# Redesigning a two-helix face against a DUF2742 domain

Target, a DUF2742 domain-containing protein from Streptomyces: MASVAPSGVTPGDITGLWASNQVTSLLDGVDGTVPEYGSLEWVQLPPGDPRKVAAVIAAAEEFRRYVLEETWMDELHRRDPEAWHAELAANSYAPQNGTGT
Starting design, an 85-residue minibinder: SMSIRQLIRIAIQLAKALEELVRDMPPGSPLLDAIEDIVDQLMDSVIQIEEAIPDEEGPEEKEILREVYEELSDLLEEVRRRRRN

A model of the two together, with the target as the first chain:
Amino acid sequence: MASVAPSGVTPGDITGLWASNQVTSLLDGVDGTVPEYGSLEWVQLPPGDPRKVAAVIAAAEEFRRYVLEETWMDELHRRDPEAWHAELAANSYAPQNGTGT
Amino acid sequence: SMSIRQLIRIAIQLAKALEELVRDMPPGSPLLDAIEDIVDQLMDSVIQIEEAIPDEEGPEEKEILREVYEELSDLLEEVRRRRRN
């Protein structure tokens, strides 16, 4: 659960909004649930069903967010070490450690 | 928290799913527009993972990611060709 002042973690929110708009457009505004990608319900959808594509869009957007969350500090460190230090000082999320303790 | 190997597995699964959707898609389907955008975004994510792995720590993982990238690139070309028809 995010903290009390959670605000969107990040760059994912911008791209997440875009992916959300794609799913909404595919379903023509119907506020329905899409089946989880890989579920039995998803497998049984016919190939031309927009919900089948929408489920893959949702899975791909979730994947993109995980990739950003796991890699963005590393990429910032490589691209711009000065900005990396500033981000750590400004309250960035700490990188995950391996086993930590 | 999701490991790099789990991310690679998901990338492979998504690439396969997109390939199957494209092969089964009716000609001229408007869904191809959305699929083109997903493939392009997935290629960016695959590059981000590959660049995050140090050469000395995961050379096999980096090679797998390069292969996935090439498969997605081929798929993107196929989607573009289908949209022109």

Every structure and binding effect described here was computed, and none was measured.

The target's site was mostly helical and largely apolar. Trp18, Ala19, Leu26, Pro50, Val53, Val56 and Ile57 formed one stretch, and Ala59, Ala60, Phe63 and Val67 another. Tyr37 lay in a loop, while Glu61, Arg64 and Glu70 added charge. The binder covered this surface with two helices. On the first, Leu7, Ile10, Ala11 and Leu14 met Phe63, and Leu18 and Leu21 reached Val56. On the second, Leu31 sat against Leu26, Pro50 and Val53, Asp37 against Trp18, and Ser45 and Ile49 against Phe63 and Val67.

## p.Leu31Ile, p.Leu42Lys and p.Pro54Val

With p.Leu31Ile, p.Leu42Lys and p.Pro54Val introduced, the predicted affinity of the binder for the target fell sharply, and the working design stayed as it was. Leu31 had touched Leu26, Pro50 and Val53, and Leu42 had touched Phe63; Pro54 had no steady partner. The variant's model was too uncertain to read new contacts. A charged lysine facing Phe63 may have hurt, but the three changes were not separated.

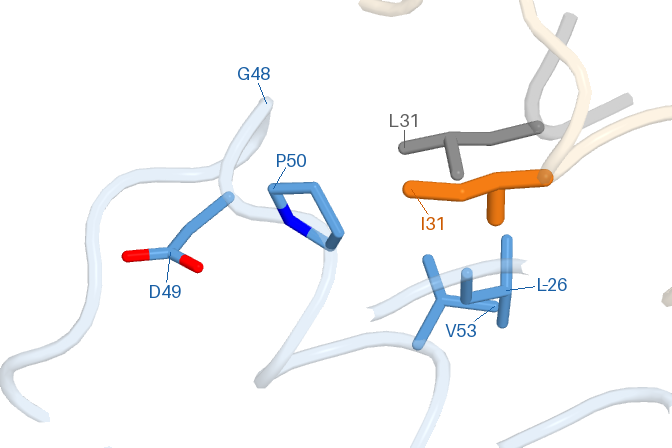
p.Leu31Ile laid onto the working design's pose, near target Leu26, Gly48, Asp49, Pro50 and Val53, with the old side chain gray, the new one orange and the target blue. Here and below, any dashes link polar atoms that lie close in one sampled model; the text goes by what most predictions agree on, which may be fewer bonds.

## p.Ser1Asn, p.Ile10Phe and p.Gln13Asn

The binding call for p.Ser1Asn, p.Ile10Phe and p.Gln13Asn together was a predicted weakening relative to the working design, which was kept. Phe10 touched target Ala59 and Tyr66 as well as Phe63, the only partner of Ile10. Residue 13 kept its backbone hydrogen bond to Tyr37, and residue 1 stayed marginal near Glu70. The contacts do not explain the loss.

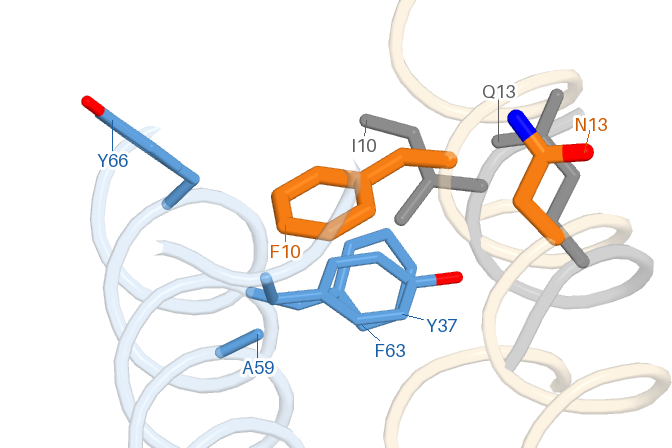
p.Ile10Phe and p.Gln13Asn beside target Tyr37, Ala59, Phe63 and Tyr66.

## p.Leu7Lys

Logged p.Leu7Lys. Predicted affinity for the target: maintained, so the working design did not change. Leu7 had rested on Phe63, Val67 and Glu70. Lys7 kept Phe63 and formed a salt bridge with Glu70, but lost Val67, and Ser45 on the second helix no longer met Phe63 or Val67. The new charge pairing may have been offset by the lost apolar contact.

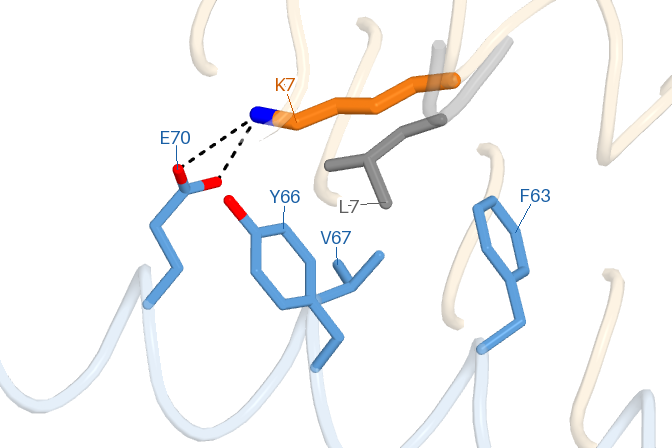
p.Leu7Lys beside target Phe63, Tyr66, Val67 and Glu70.

## p.Leu14Glu, p.Leu31Gln and p.Leu42Phe

With p.Leu14Glu, p.Leu31Gln and p.Leu42Phe introduced, the binder was predicted to lose much of its affinity for the target, and the variant was dropped. Leu14 had covered Ala59, Ala60 and Phe63, while Leu31 and Leu42 held their usual apolar partners. No reliable placement emerged for the replacements. Putting a negative charge and a polar amide against greasy surface is a likely cause, though the changes were tested only together.

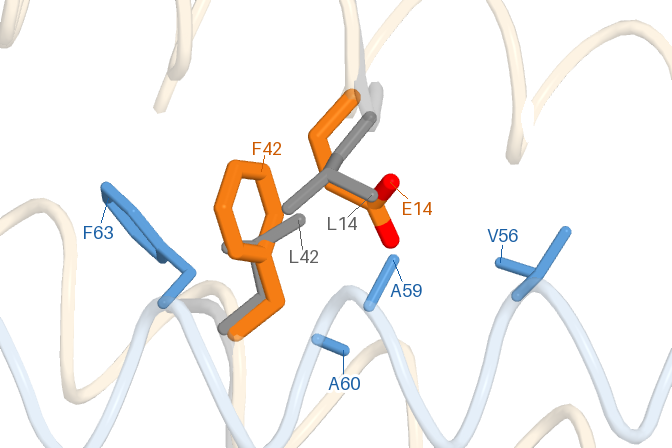
p.Leu14Glu and p.Leu42Phe laid onto the working design's pose, near target Val56, Ala59, Ala60 and Phe63.

## p.Ile10Thr

The binding call for p.Ile10Thr was predicted to be weakened relative to the working design, so Ile10 stayed. Both side chains touched Phe63, and no other contact was seen to change. Threonine is smaller and more polar than isoleucine, which may have made it a poorer partner for that aromatic ring in this setting.

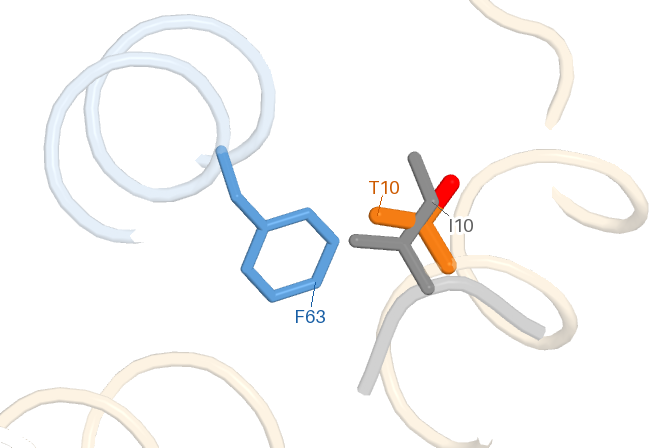
p.Ile10Thr beside target Phe63.

## p.Ile38Met, p.Ser45Tyr and p.Ala52Trp

Logged p.Ile38Met, p.Ser45Tyr and p.Ala52Trp. Predicted affinity for the target: much worse, and the working design stood. Ile38 had met Ile57, Ser45 had met Phe63 and Val67, and Ala52 had met Thr71. The model gave no dependable arrangement for the variant. All three replacements were bulkier, so crowding is possible, but no single one can be blamed.

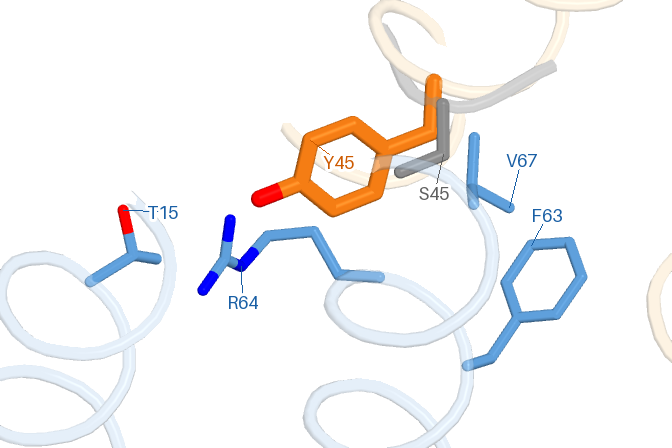
p.Ser45Tyr laid onto the working design's pose, near target Thr15, Phe63, Arg64 and Val67.

## p.Ile10Thr, p.Leu18Phe and p.Gln48Thr

With p.Ile10Thr, p.Leu18Phe and p.Gln48Thr introduced, the predicted affinity of the binder for the target held steady, and nothing was carried forward. Phe18 reached Ile57 and Ala60 in addition to Val56, the sole partner of Leu18. Thr10 kept Phe63, and Thr48 settled on Val67. The binder also shifted: Ile4 gained Trp72 and Leu76, while Leu7 lost Glu70. The larger Phe18 may have offset a cost from Thr10, but this was not isolated.

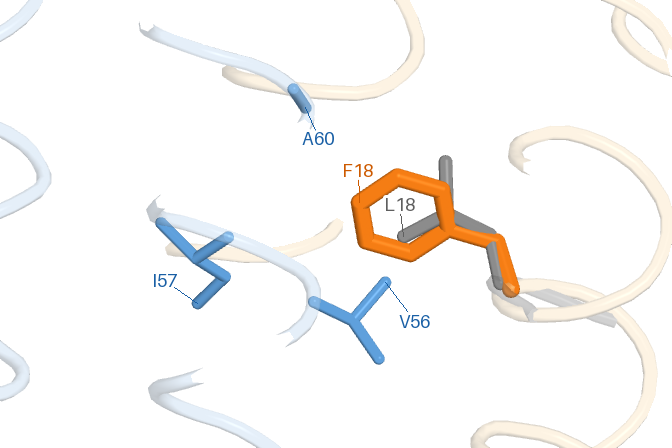
p.Leu18Phe with the old binder laid onto the new pose, near target Val56, Ile57 and Ala60.

## p.Met25Leu, p.Leu31His and p.Ile38Ala

The binding call for p.Met25Leu, p.Leu31His and p.Ile38Ala was a predicted weakening relative to the working design, which remained in place. His31 kept Leu26 and Pro50 but lost Val53. Ala38 only grazed Ile57, and residue 25 stayed marginal. Asp37 also lost Trp18. Less apolar contact along the second helix fits the result, without showing which change mattered most.

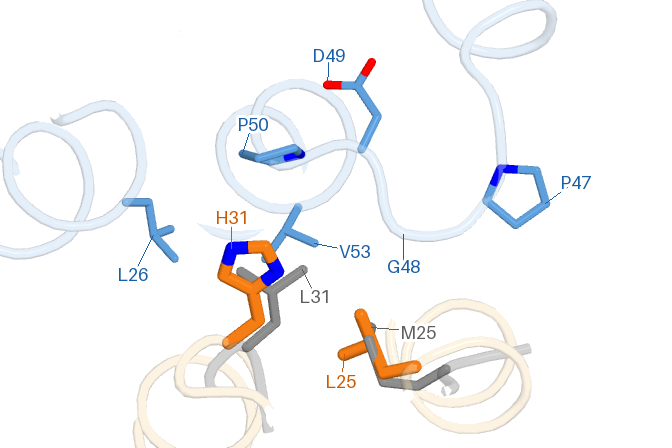
p.Met25Leu and p.Leu31His beside target Leu26, Pro47, Gly48, Asp49, Pro50 and Val53.

## p.Ile10Val, p.Leu21Tyr and p.Leu31His

Logged p.Ile10Val, p.Leu21Tyr and p.Leu31His. Predicted affinity for the target: greatly worsened, so the working design was retained. Ile10 had touched Phe63, Leu21 had touched Lys52, Val53 and Val56, and Leu31 had touched Leu26, Pro50 and Val53. The replacements could not be placed with confidence. More polar side chains at 21 and 31 may have suited the apolar Val53 region poorly, but the changes came as a set.

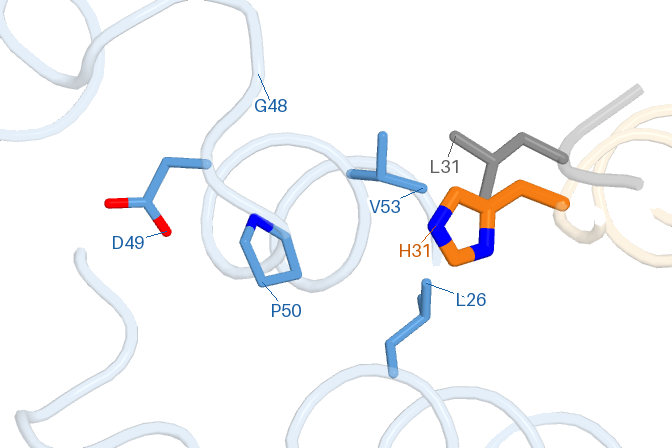
p.Leu31His near target Leu26, Gly48, Asp49, Pro50 and Val53.

## p.Ala17Gln and p.Leu18Trp

With p.Ala17Gln and p.Leu18Trp introduced, the predicted affinity of the binder for the target dropped heavily, and both changes were left out. Small Ala17 had sat against Tyr37, and Leu18 against Val56. The variant had no trustworthy pose. Both new side chains were much larger, so a lack of room is a reasonable guess, though either change could have been responsible.

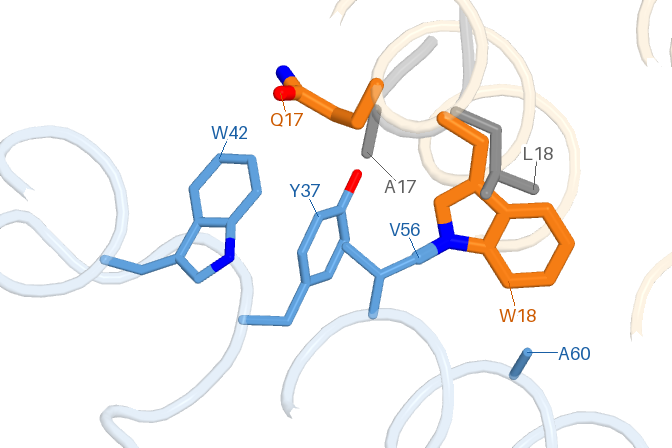
p.Ala17Gln and p.Leu18Trp near target Tyr37, Trp42, Val56 and Ala60.

## p.Ala34Val and p.Leu42Met

The binding call for p.Ala34Val and p.Leu42Met was predicted to be unchanged relative to the working design, which was not replaced. Ala34 had made only marginal contact with Gln22 and Ile57; Val34 sat firmly on Ile57. Met42 kept Phe63, and Leu14 gained Tyr37. Both replacements were apolar like the originals, which fits a site that tolerated them as a pair.

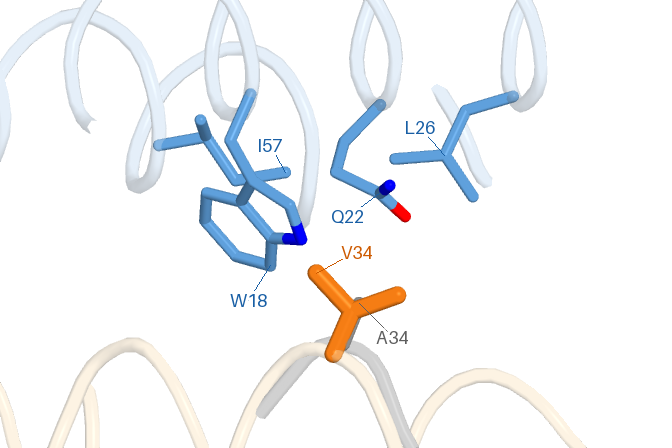
p.Ala34Val beside target Trp18, Gln22, Leu26 and Ile57.

## p.Leu7Lys and p.Ser45Thr

Logged p.Leu7Lys and p.Ser45Thr. Predicted affinity for the target: improved, and the pair became the working design. Lys7 again met Phe63 and paired with Glu70. Thr45 held the Phe63 and Val67 contacts of Ser45, which had vanished when Lys7 was tried alone. Gln41 gained a hydrogen bond to Arg64. Since Lys7 by itself had been neutral, threonine's extra methyl group probably helped, at least alongside Lys7.

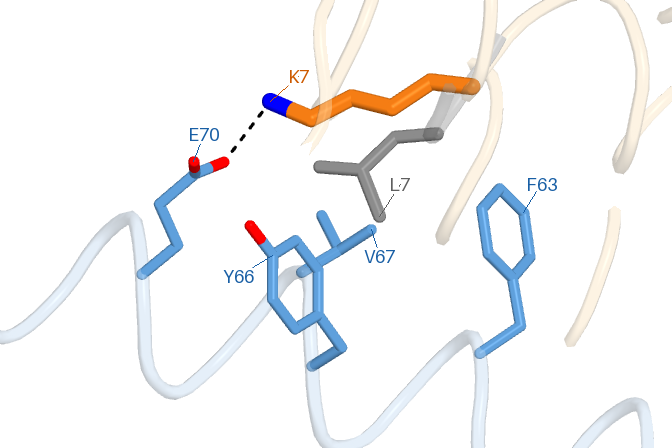
p.Leu7Lys beside target Phe63, Tyr66, Val67 and Glu70.

## p.Leu31Trp

With p.Leu31Trp introduced, the predicted affinity of the binder for the target rose, and the change was carried forward. Leu31 had met Leu26, Pro50 and Val53. Trp31 kept all three and added Val23, Leu27, Ala54 and Ile57. In exchange, Gln13 lost its backbone hydrogen bond to Tyr37, and Asp24 lost Pro47. The broad aromatic side chain probably gained by covering more apolar surface.

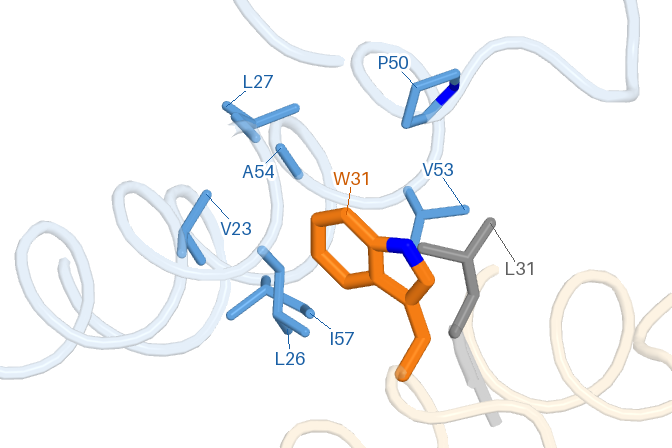
p.Leu31Trp beside target Val23, Leu26, Leu27, Pro50, Val53, Ala54 and Ile57.

## p.Ile10Thr, p.Ala34Ile and p.Asp37Gln

The binding call for p.Ile10Thr, p.Ala34Ile and p.Asp37Gln was a predicted improvement relative to the working design, and all three were kept. Ala34 had met Gln22; Ile34 instead reached Trp18, Ala19 and Ile57. Gln37 stayed on Trp18 without aspartate's charge, and Thr10 stayed on Phe63. The larger apolar Ile34 is a plausible contributor, but the changes were never separated. Thr10 alone had looked unfavorable in the starting design.

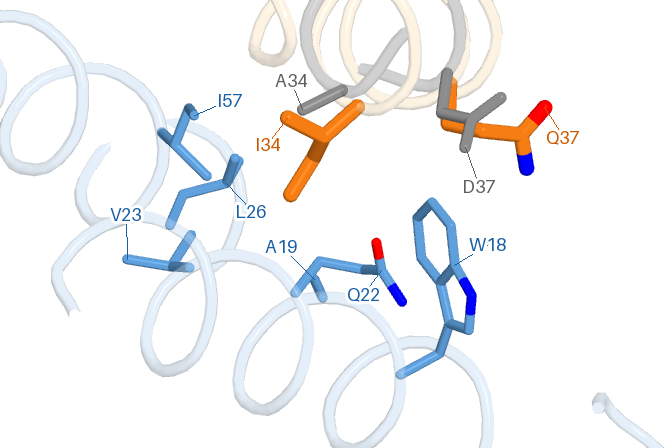
p.Ala34Ile and p.Asp37Gln beside target Trp18, Ala19, Gln22, Val23, Leu26 and Ile57.

## p.Gln48Thr

Logged p.Gln48Thr. Predicted affinity for the target: maintained, so Gln48 stayed. Gln48 had lain loosely near Val67, Leu68 and Thr71, whereas Thr48 made a firmer contact with Val67 alone. One modest contact in place of several loose ones may amount to little net change.

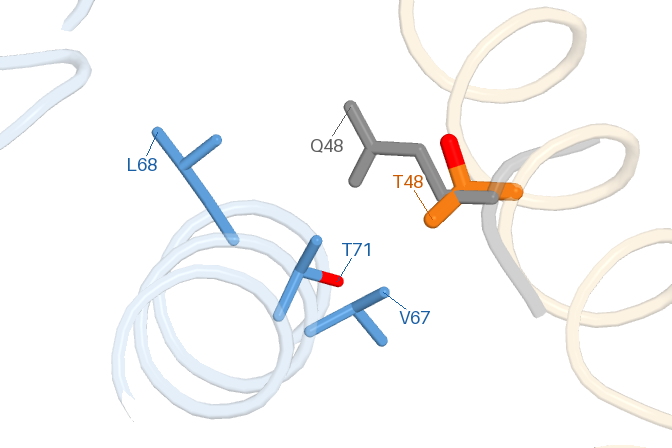
p.Gln48Thr beside target Val67, Leu68 and Thr71.

## p.Ser1Ile, p.Ile34Met and p.Leu42Phe

With p.Ser1Ile, p.Ile34Met and p.Leu42Phe introduced, the predicted affinity of the binder for the target fell steeply, and the working design was kept. Met34 lost Trp18 but gained Gln22, Val23 and Leu26. Phe42 added Ala60 to Phe63. Elsewhere, Ala11 lost Phe63, Leu14 lost Ala60 and Gln41 lost Arg64. Those losses may have contributed, but the contacts do not account for so large a drop.

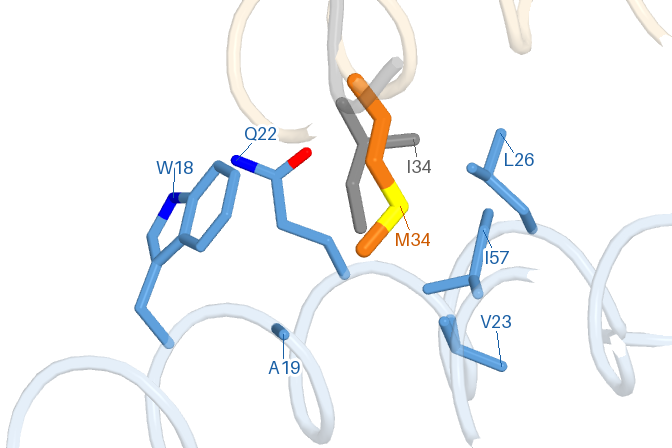
p.Ile34Met beside target Trp18, Ala19, Gln22, Val23, Leu26 and Ile57.

## p.Leu21Glu

The binding call for p.Leu21Glu was predicted to be far weaker than the working design, so Leu21 stayed. Leu21 had rested on Val53 and Val56, and the model could not place Glu21 reliably. As the only change made, it points to the position itself: a negative charge was probably a poor match for two valines.

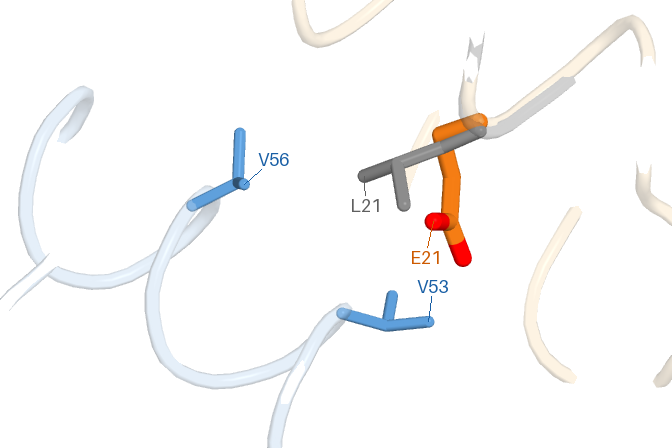
p.Leu21Glu laid onto the working design's pose, near target Val53 and Val56.

## The final design

The best design overall carried p.Leu7Lys, p.Ile10Thr, p.Leu31Trp, p.Ala34Ile, p.Asp37Gln and p.Ser45Thr, and its predicted binding was far better than the start's.

Final design: SMSIRQKIRTAIQLAKALEELVRDMPPGSPWLDIIEQIVDQLMDTVIQIEEAIPDEEGPEEKEILREVYEELSDLLEEVRRRRRN

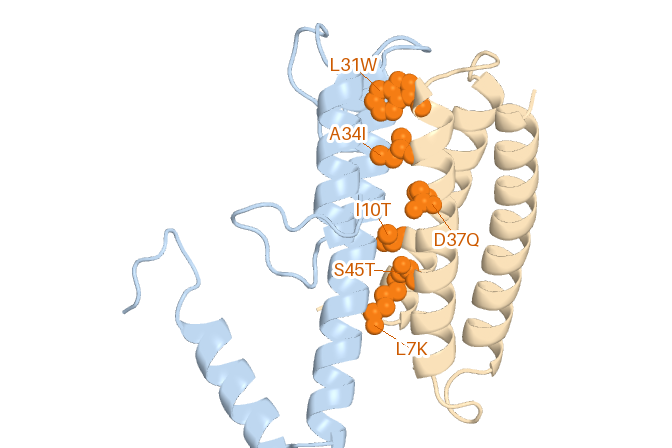
The whole final complex, with the target pale blue, the binder pale orange and the side chains that differ from the start as orange spheres.

## What this target wants from a binder

The predictions favored broad apolar cover over the target's Leu26, Pro50, Val53 and Ile57. Binder position 31 gave the clearest lesson: tryptophan helped as a single change, while isoleucine, glutamine and histidine appeared only in sets that lost. Position 21 favored leucine over glutamate; tyrosine there was tried only within a losing set. At position 34, isoleucine belonged to an improved set and valine to a neutral one, so an apolar side chain looked suitable, although methionine came in a set that failed.

Around Phe63 and Val67, the predictions favored a compact threonine at position 45 when Lys7 was present. Lysine at position 7 suited nearby Glu70, but was neutral alone. Position 10 depended on context: threonine hurt alone in the starting design, yet was part of a later gain. Leucine stayed the choice at 14 and 42, where methionine at 42 was tolerated in a pair. Gln37 kept contact with Trp18, but its own share of the gain is unknown.

The predictions advise against placing acidic groups on the apolar patches, most clearly at position 21. They also urge caution with bulk at positions 17, 18, 45 and 52, since large replacements there appeared in failed sets, although phenylalanine at 18 was tolerated in a neutral one. More contacts did not always mean stronger predicted binding.